The target is a Sel1 repeat family protein from Acidithiobacillus.

Target sequence: MFRVSRKAFSWGVACCLLCAPEVWAAPAATPVSPGGGTQLQQLRRSAREGYAPAQYRLGLDYAAGNGVPQNLAKAIHWWRRAAKHLSAPAQLELGDAYAHGWGVPKNADLAVHYWKMAARDGHRNTARQAEKLLDGAV

Starting minibinder sequence: MSEEEVERLADENPDFSLEDIFRKMMEENKLNEEQREKFFIAYLRAKAILILSDKPRKEILVEFVRKLQRALEEIKEESRAQ

Modelled complex:
Amino acid sequence: MFRVSRKAFSWGVACCLLCAPEVWAAPAATPVSPGGGTQLQQLRRSAREGYAPAQYRLGLDYAAGNGVPQNLAKAIHWWRRAAKHLSAPAQLELGDAYAHGWGVPKNADLAVHYWKMAARDGHRNTARQAEKLLDGAV
Amino acid sequence: MSEEEVERLADENPDFSLEDIFRKMMEENKLNEEQREKFFIAYLRAKAILILSDKPRKEILVEFVRKLQRALEEIKEESRAQ
Repeated sequence: MFRVSRKAFSWGVACCLLCAPEVWAAPAATPVSPGGGTQLQQLRRSAREGYAPAQYRLGLDYAAGNGVPQNLAKAIHWWRRAAKHLSAPAQLELGDAYAHGWGVPKNADLAVHYWKMAARDGHRNTARQAEKLLDGAV
Repeated sequence: MSEEEVERLADENPDFSLEDIFRKMMEENKLNEEQREKFFIAYLRAKAILILSDKPRKEILVEFVRKLQRALEEIKEESRAQ
């Protein structure tokens, strides 16, 4: 039974993010550890495994040309996957993209659809942004 | 939108966000469809850089508007060259 304090759990997570995870509970997890590769390679691995935050971030990288050639169509591809995994930020970006035809043909119905999803699935800021966009669309 | 205005809004409104800056700047500037797409990409680039930052929130918001101001200048210069 693992009822650990939030402070101890937070410290463990912070150490994993900033330092090599040499002593963490998955020392033989080859898909994670041997990657020892770049942050981008680790991100791509997580995105291919279905991790929505990684899929959203990989979409951002393609849209921006960050570490990869800029490609808005590939950004849309990854954001659609992230949106299926309930990434409200990805749903918000897709709504904007369809509303304006950025990387996709303009489609007001899909824009509203994705903004509604973002309002439903989003936390504070993301939901608030989606609600404002929906109000402007009516 | 100025850096000083962003500082004021960040202080007055704890929910003031990167997206608010982007949308307000889109409204304040008369951009054609091509320029709007370029500005959207610039917004995403700035977000990609700053989402990983551990700086204070207000500093992130100020840096964000600075990046978007620069991007708007570049976009408008490109249009004049055409």

All structures and binding outcomes here are computed predictions rather than measurements.

## Round 1

Problem: How do the binder mutations Glu37Ile, Ile41Gln and Ala48Lys affect predicted recognition of the target?

Solution: It suffers badly, and no reliable complex emerges. In the parent, here the starting design, Glu37 rests against target Leu72 and Trp102, Ile41 grazes Ala63 and Gln70, and the backbone of Ala48 hydrogen-bonds to target Arg57. A lysine beside that arginine might be repelled.

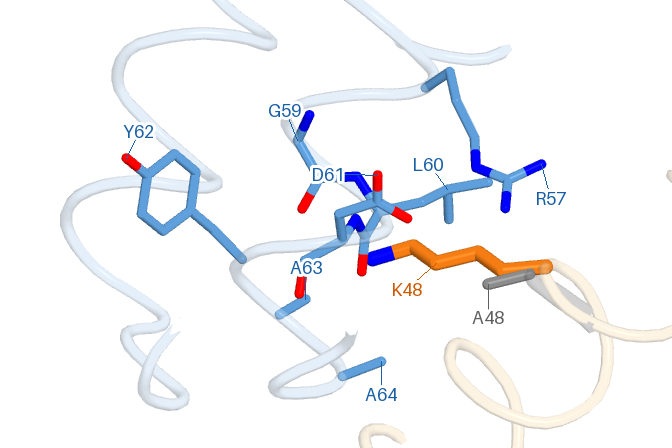
Ala48Lys overlaid on the parent's pose near target Arg57, Leu60 and Asp61, with the old side chain gray, the new one orange and target residues blue. These views use one predicted model apiece and draw its polar contacts as dashes; the description keeps to bonds found in a majority of the models.

## Round 2

Problem: Summarise the predicted binding consequence of Arg23Lys, Met26His and Ala48Lys.

Solution: Greatly reduced binding, with no dependable pose. The parent's Arg23 forms a salt bridge with target Asp96, hydrogen-bonds to Gln129 and lies against Leu133, while its Met26 contacts target Trp102. Lysine keeps the charge but lacks arginine's branched hydrogen-bonding tip. Ala48Lys recurs, so it too is suspect.

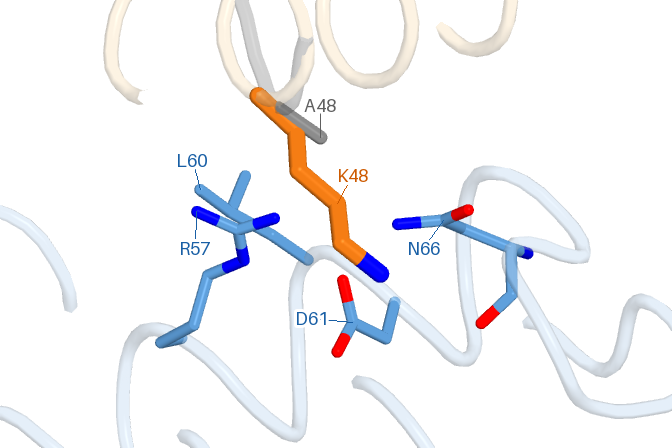
Ala48Lys overlaid on the parent's pose beside target Arg57, Leu60, Asp61 and Asn66.

## Round 3

Problem: Give a verdict on Glu19Ser, Arg23Ile and Glu37Leu: is predicted binding tighter, looser or the same?

Solution: Much looser, and the binder cannot be placed with confidence. The parent's Glu19 hydrogen-bonds to target Asn125 and touches Gln129, which serine may be too short to do. Isoleucine cannot replace Arg23's bridge to target Asp96, and leucine removes the polar tip at binder position 37.

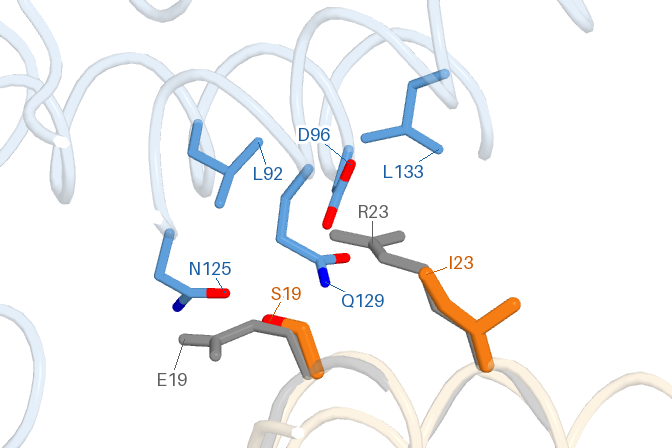
Arg23Ile and Glu19Ser overlaid on the parent's pose near target Asp96, Asn125, Gln129 and Leu133.

## Round 4

Problem: Label the variant with Asp15Tyr, Glu19Ala and Ile41Ser as a predicted gain, loss or neutral for binding.

Solution: A large loss, without a trustworthy complex. The parent's Asp15, in a loop, lies against target Arg128 and makes a backbone hydrogen bond to it. Removing both Asp15 and Glu19 plausibly spoils the match to this basic, polar patch. Binder Ile41 has only marginal contacts to lose.

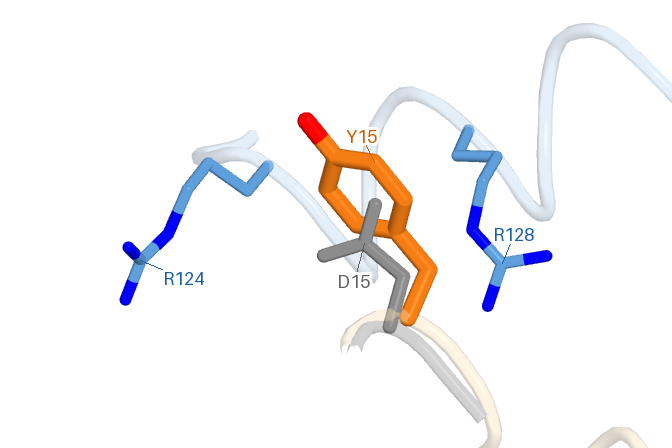
Asp15Tyr overlaid on the parent's pose beside target Arg124 and Arg128.

## Round 5

Problem: Evaluate how Arg36Gln, Phe40Trp and Leu44Asn affect predicted binding compared with the parent.

Solution: The variant probably underperforms by a wide margin. Binder Trp40 keeps phenylalanine's contact with target Trp102, adds Trp79 and Ala97, and hydrogen-bonds to Glu93. Binder Asn44, however, loses target Trp79 and puts a polar amide against Leu60 and Ala63, a likely cost. Position 36 stays peripheral. The pose shifts, and despite new polar contacts elsewhere, binder Asp20 loses its bridge to target Lys132.

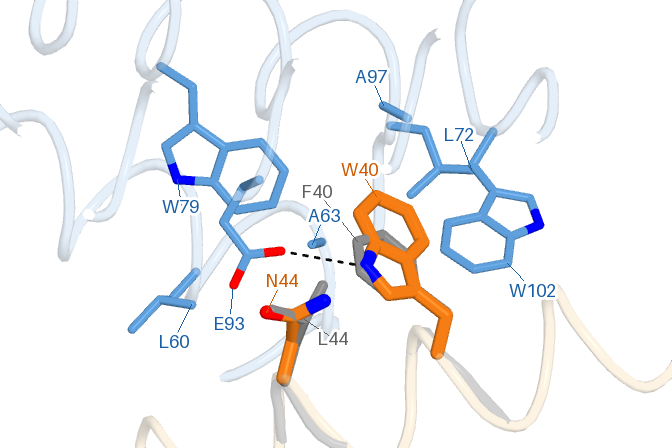
Leu44Asn and Phe40Trp near target Leu60, Ala63, Trp79, Glu93 and Trp102, with the old binder overlaid on the new pose.

## Round 6

Problem: If we swap in Glu37Gln, Phe40Trp and Leu44Ile, does the binder hold onto the target any differently?

Solution: Yes, it is predicted to hold on better, and this becomes the parent. Binder Trp40 spans target Leu72, Trp79 and Trp102, where phenylalanine reached only Trp102. Binder Gln37 gives up Leu72 but keeps Trp102, and Ile44 gives up Ala63 but keeps Leu60 and Trp79. The larger ring may suit this hydrophobic surface, though round 5 shows that it is no guarantee.

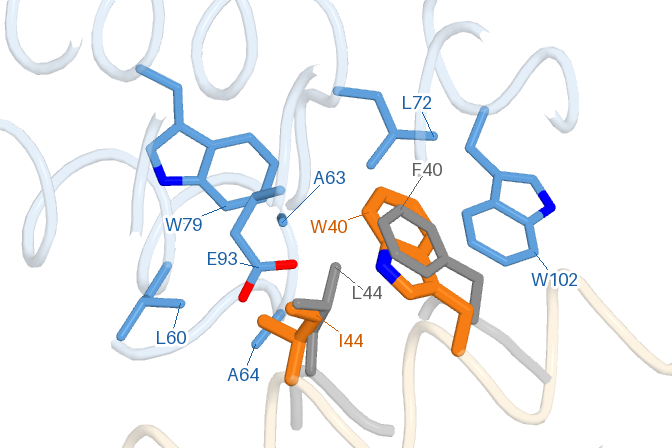
Leu44Ile and Phe40Trp among target Leu60, Leu72, Trp79 and Trp102.

## Round 7

Problem: What do Gln37Lys, Ile44Ala and Ala48Gly do to predicted recognition?

Solution: Recognition suffers. Binder Lys37 still meets target Trp102, but Ala44 loses Trp79 and only brushes Leu60. Binder Gly48 keeps the backbone hydrogen bond to target Arg57 while losing alanine's contact with Leu60. Shrinking both side chains probably leaves this nonpolar patch poorly covered.

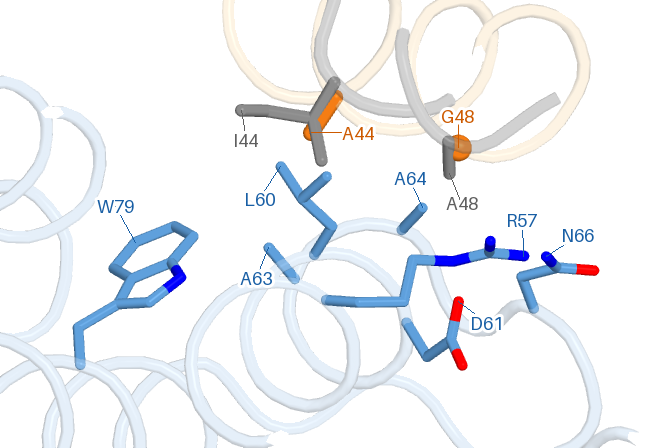
Ile44Ala and Ala48Gly near target Arg57, Leu60, Ala63 and Trp79.

## Round 8

Problem: Summarise what Ala48Met, Ile51Leu and Arg57Val, all in the binder, mean for predicted binding.

Solution: Reduced binding. Met48 reaches target Arg57, Leu60, Asp61 and Asn66, but alanine's backbone hydrogen bond is gone. Binder Leu51 loses isoleucine's faint contacts, and binder position 57 makes no lasting contact either way. Elsewhere, Ile44 loses target Trp79 and Leu52 loses target Arg57, so methionine's reach may come at its neighbours' expense.

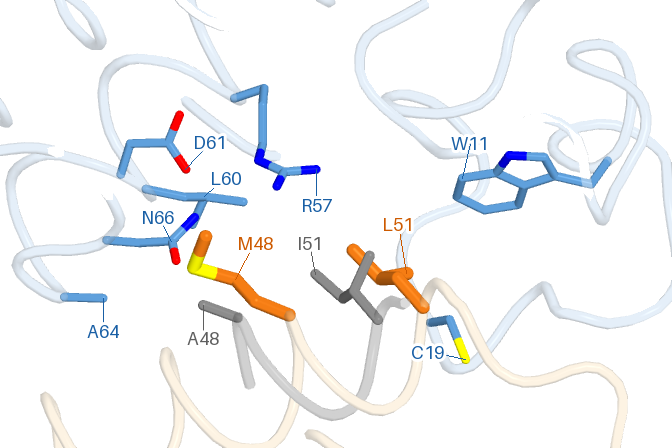
Ala48Met and Ile51Leu with target Arg57, Leu60, Asp61 and Asn66.

## Round 9

Problem: With Asp15Glu, Glu19Lys and Arg23Lys, is binding expected to be tighter, looser or the same?

Solution: Far looser. Binder Glu15 still touches target Arg128, but loses the backbone hydrogen bond to it and the salt bridge that Asp15 makes with Arg124 in this parent. Binder Lys23 loses Asp96 and Gln129. Lys19 leaves Gln129 and takes over Asp96 and Leu133, apparently without compensating. Keeping the charges at 15 and 23 does not preserve their contacts here.

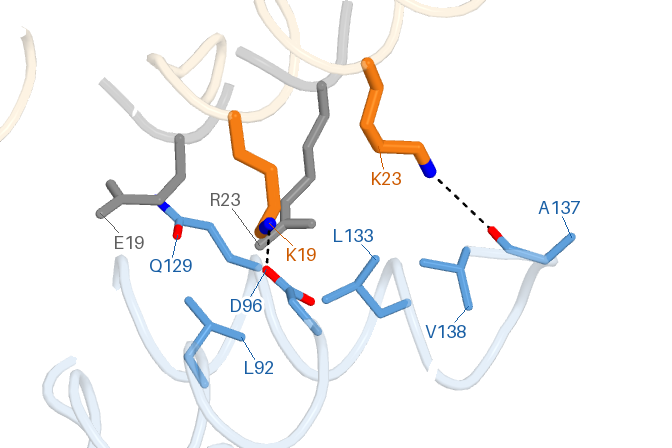
Glu19Lys and Arg23Lys near target Asp96, Gln129 and Leu133.

## Round 10

Problem: Are Asp15Gln, Arg23Ile and Arg45Tyr together a predicted gain, loss or neutral?

Solution: A heavy loss, with no credible docked structure. The first two mutations remove the charges that pair with target Arg124 and Asp96. The parent's Arg45 lies on target Ala64 and hydrogen-bonds to its backbone, which a rigid tyrosine may not manage.

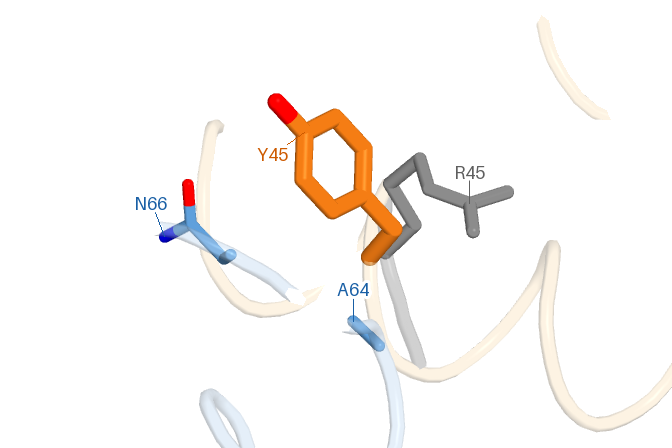
Arg45Tyr overlaid on the parent's pose beside target Ala64 and Asn66.

## Round 11

Problem: Evaluate predicted binding with Phe16Met, Arg36Leu and Arg45Lys against the parent.

Solution: It probably underperforms. Binder Lys45 stays on target Ala64 but drops the hydrogen bond, and Met16 loses a slight touch on Arg128. Binder Leu36 now contacts target Trp102 while Met26 leaves it. Ile44 adds target Ala63 and Ala64, but Asp20 loses its bond to Gln129. The added packing seems not to repay these losses.

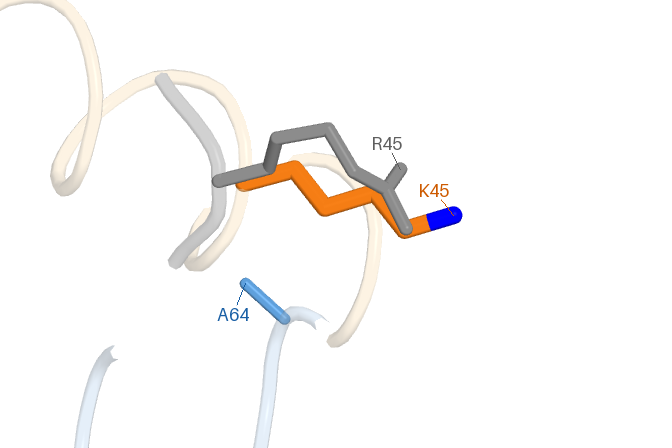
Arg45Lys beside target Ala64.

## Round 12

Problem: Do Phe16Tyr, Asp20Trp and Ile51Leu change the binder's predicted hold?

Solution: Yes, it weakens. The parent's Asp20 hydrogen-bonds to target Gln129 and pairs with Lys132, whereas tryptophan merely skims both, probably a poor trade on a charged surface. Binder Tyr16 and Leu51 remain marginal. The pose shifts, and Asp15 loses its backbone bond to target Arg128.

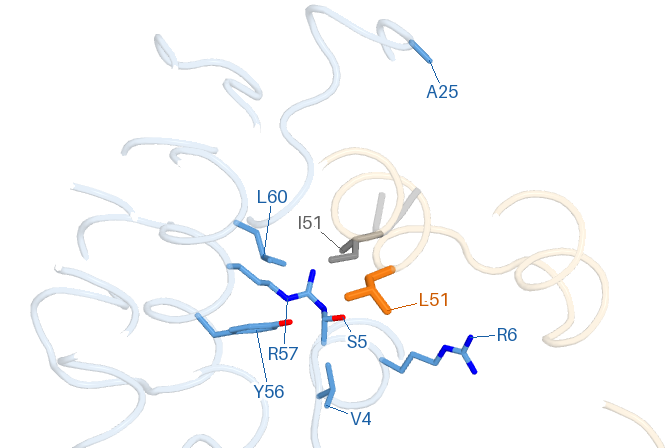
Ile51Leu near target Tyr56, Arg57 and Leu60.

## Round 13

Problem: How is recognition predicted to respond to Glu19Asp, Lys47Thr and Ile51Val?

Solution: It suffers greatly, and the binder adopts a different pose. The shorter Asp19 no longer reaches target Gln129, and Thr47 cannot form lysine's salt bridge with Glu93. Binder Val51 ends up on target Gly122, away from its former neighbours. The lost contacts may have helped to orient the binder.

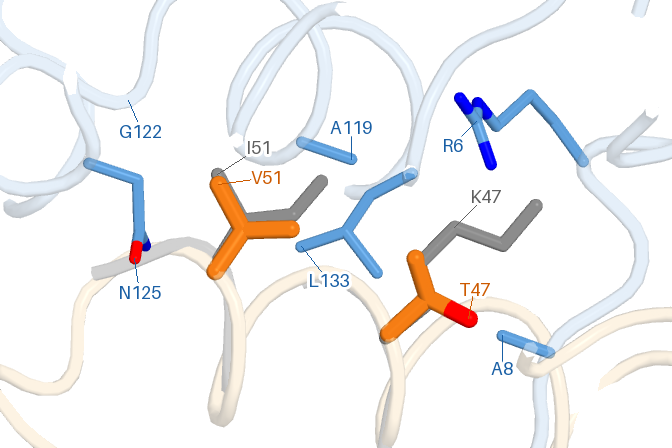
Ile51Val and Lys47Thr near target Ala119 and Gly122, with the old binder overlaid on the new pose.

## Round 14

Problem: Summarise the expected binding consequence of Ala48Leu, Leu52Ala and Lys76Glu.

Solution: Enhanced binding, making this the new parent. Binder Leu48 gives up the backbone hydrogen bond but sits against target Arg57, Leu60 and Asn66, and Ile44 picks up Ala63. Binder Ala52 loses leucine's contact with target Arg57, and position 76 has no lasting contact before or after. Leucine may fill the space better than alanine, but no variant separates it from its companions.

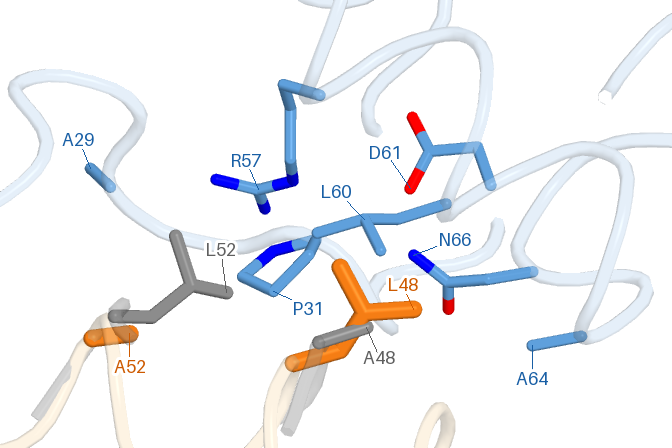
Ala48Leu and Leu52Ala near target Arg57, Leu60 and Asn66.

## Round 15

Problem: Give a verdict on Glu19Ile, Arg36Pro and Leu48Met: tighter, looser or the same predicted binding?

Solution: Much looser. Local contacts explain little: binder Ile19 still touches target Gln129, Pro36 stays peripheral, and Met48 keeps leucine's partners while adding Asp61. Proline may distort its helix. The pose shifts, breaking binder Asp15's bridge to target Arg124, Glu33's bridge to Lys106 and Ser17's hydrogen bond to Asn125.

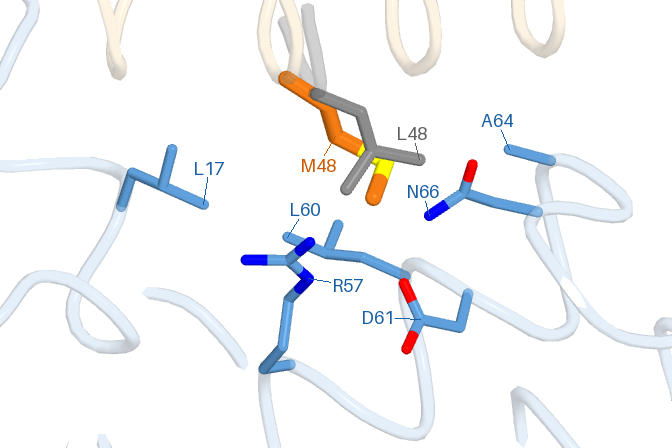
Leu48Met beside target Arg57, Leu60, Asp61 and Asn66.

## Round 16

Problem: Label Asp20Gly, Met26Ile and Lys47Leu as a predicted gain, loss or neutral.

Solution: A large loss, with no reliable pose. The parent's Asp20 engages target Arg128, Gln129 and Lys132, and its Lys47 bonds to Tyr56 and Glu93. Neither glycine nor leucine can supply those polar interactions, and isoleucine may not match Met26's reach to target Trp102.

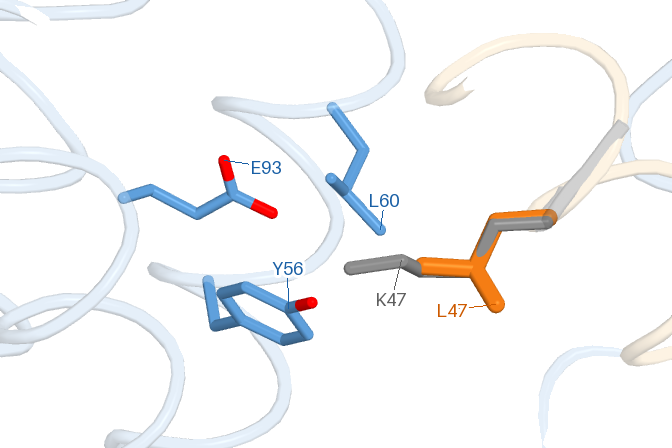
Lys47Leu overlaid on the parent's pose near target Tyr56, Leu60 and Glu93.

## What the predictions favor

The best design comes from round 14 and has a confidently predicted interface. It carries Glu37Gln, Phe40Trp, Leu44Ile, Ala48Leu, Leu52Ala and Lys76Glu.

Final sequence: MSEEEVERLADENPDFSLEDIFRKMMEENKLNEEQRQKFWIAYIRAKLILIASDKPRKEILVEFVRKLQRALEEIEEESRAQ

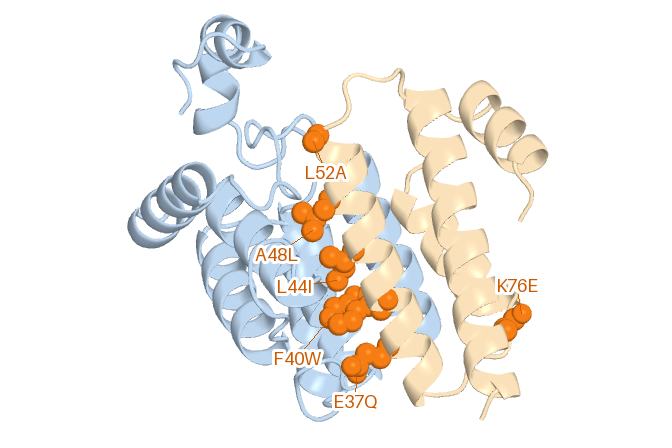
The whole final complex, with the target pale blue, the binder pale orange and side chains that differ from the start as orange spheres.

Because mutations always come in groups, each preference is an inference. Along the binder's third helix, the predictions favor hydrophobic bulk: Trp40 against target Leu72, Trp79 and Trp102, Ile44 against Leu60, Ala63 and Trp79, and Leu48 against Arg57, Leu60 and Asn66. Binder Met26 and Gln37 also cover target Trp102.

Around this core, they favor specific polar side chains. Binder Asp15 and Asp20 meet target Arg124, Arg128 and Lys132, while Ser17 and Glu19 meet Asn125 and Gln129. Binder Arg23 pairs with target Asp96, Glu33 with Lys106 and Lys47 with Glu93, and Arg45 bonds to the backbone of Ala64.

The predictions discourage replacing binder residues 15, 19, 20, 23, 45 or 47, since every variant that does so fares worse, even those that keep the charge. They also weigh against a tiny or polar residue at 44, and against lysine, glycine or methionine at 48.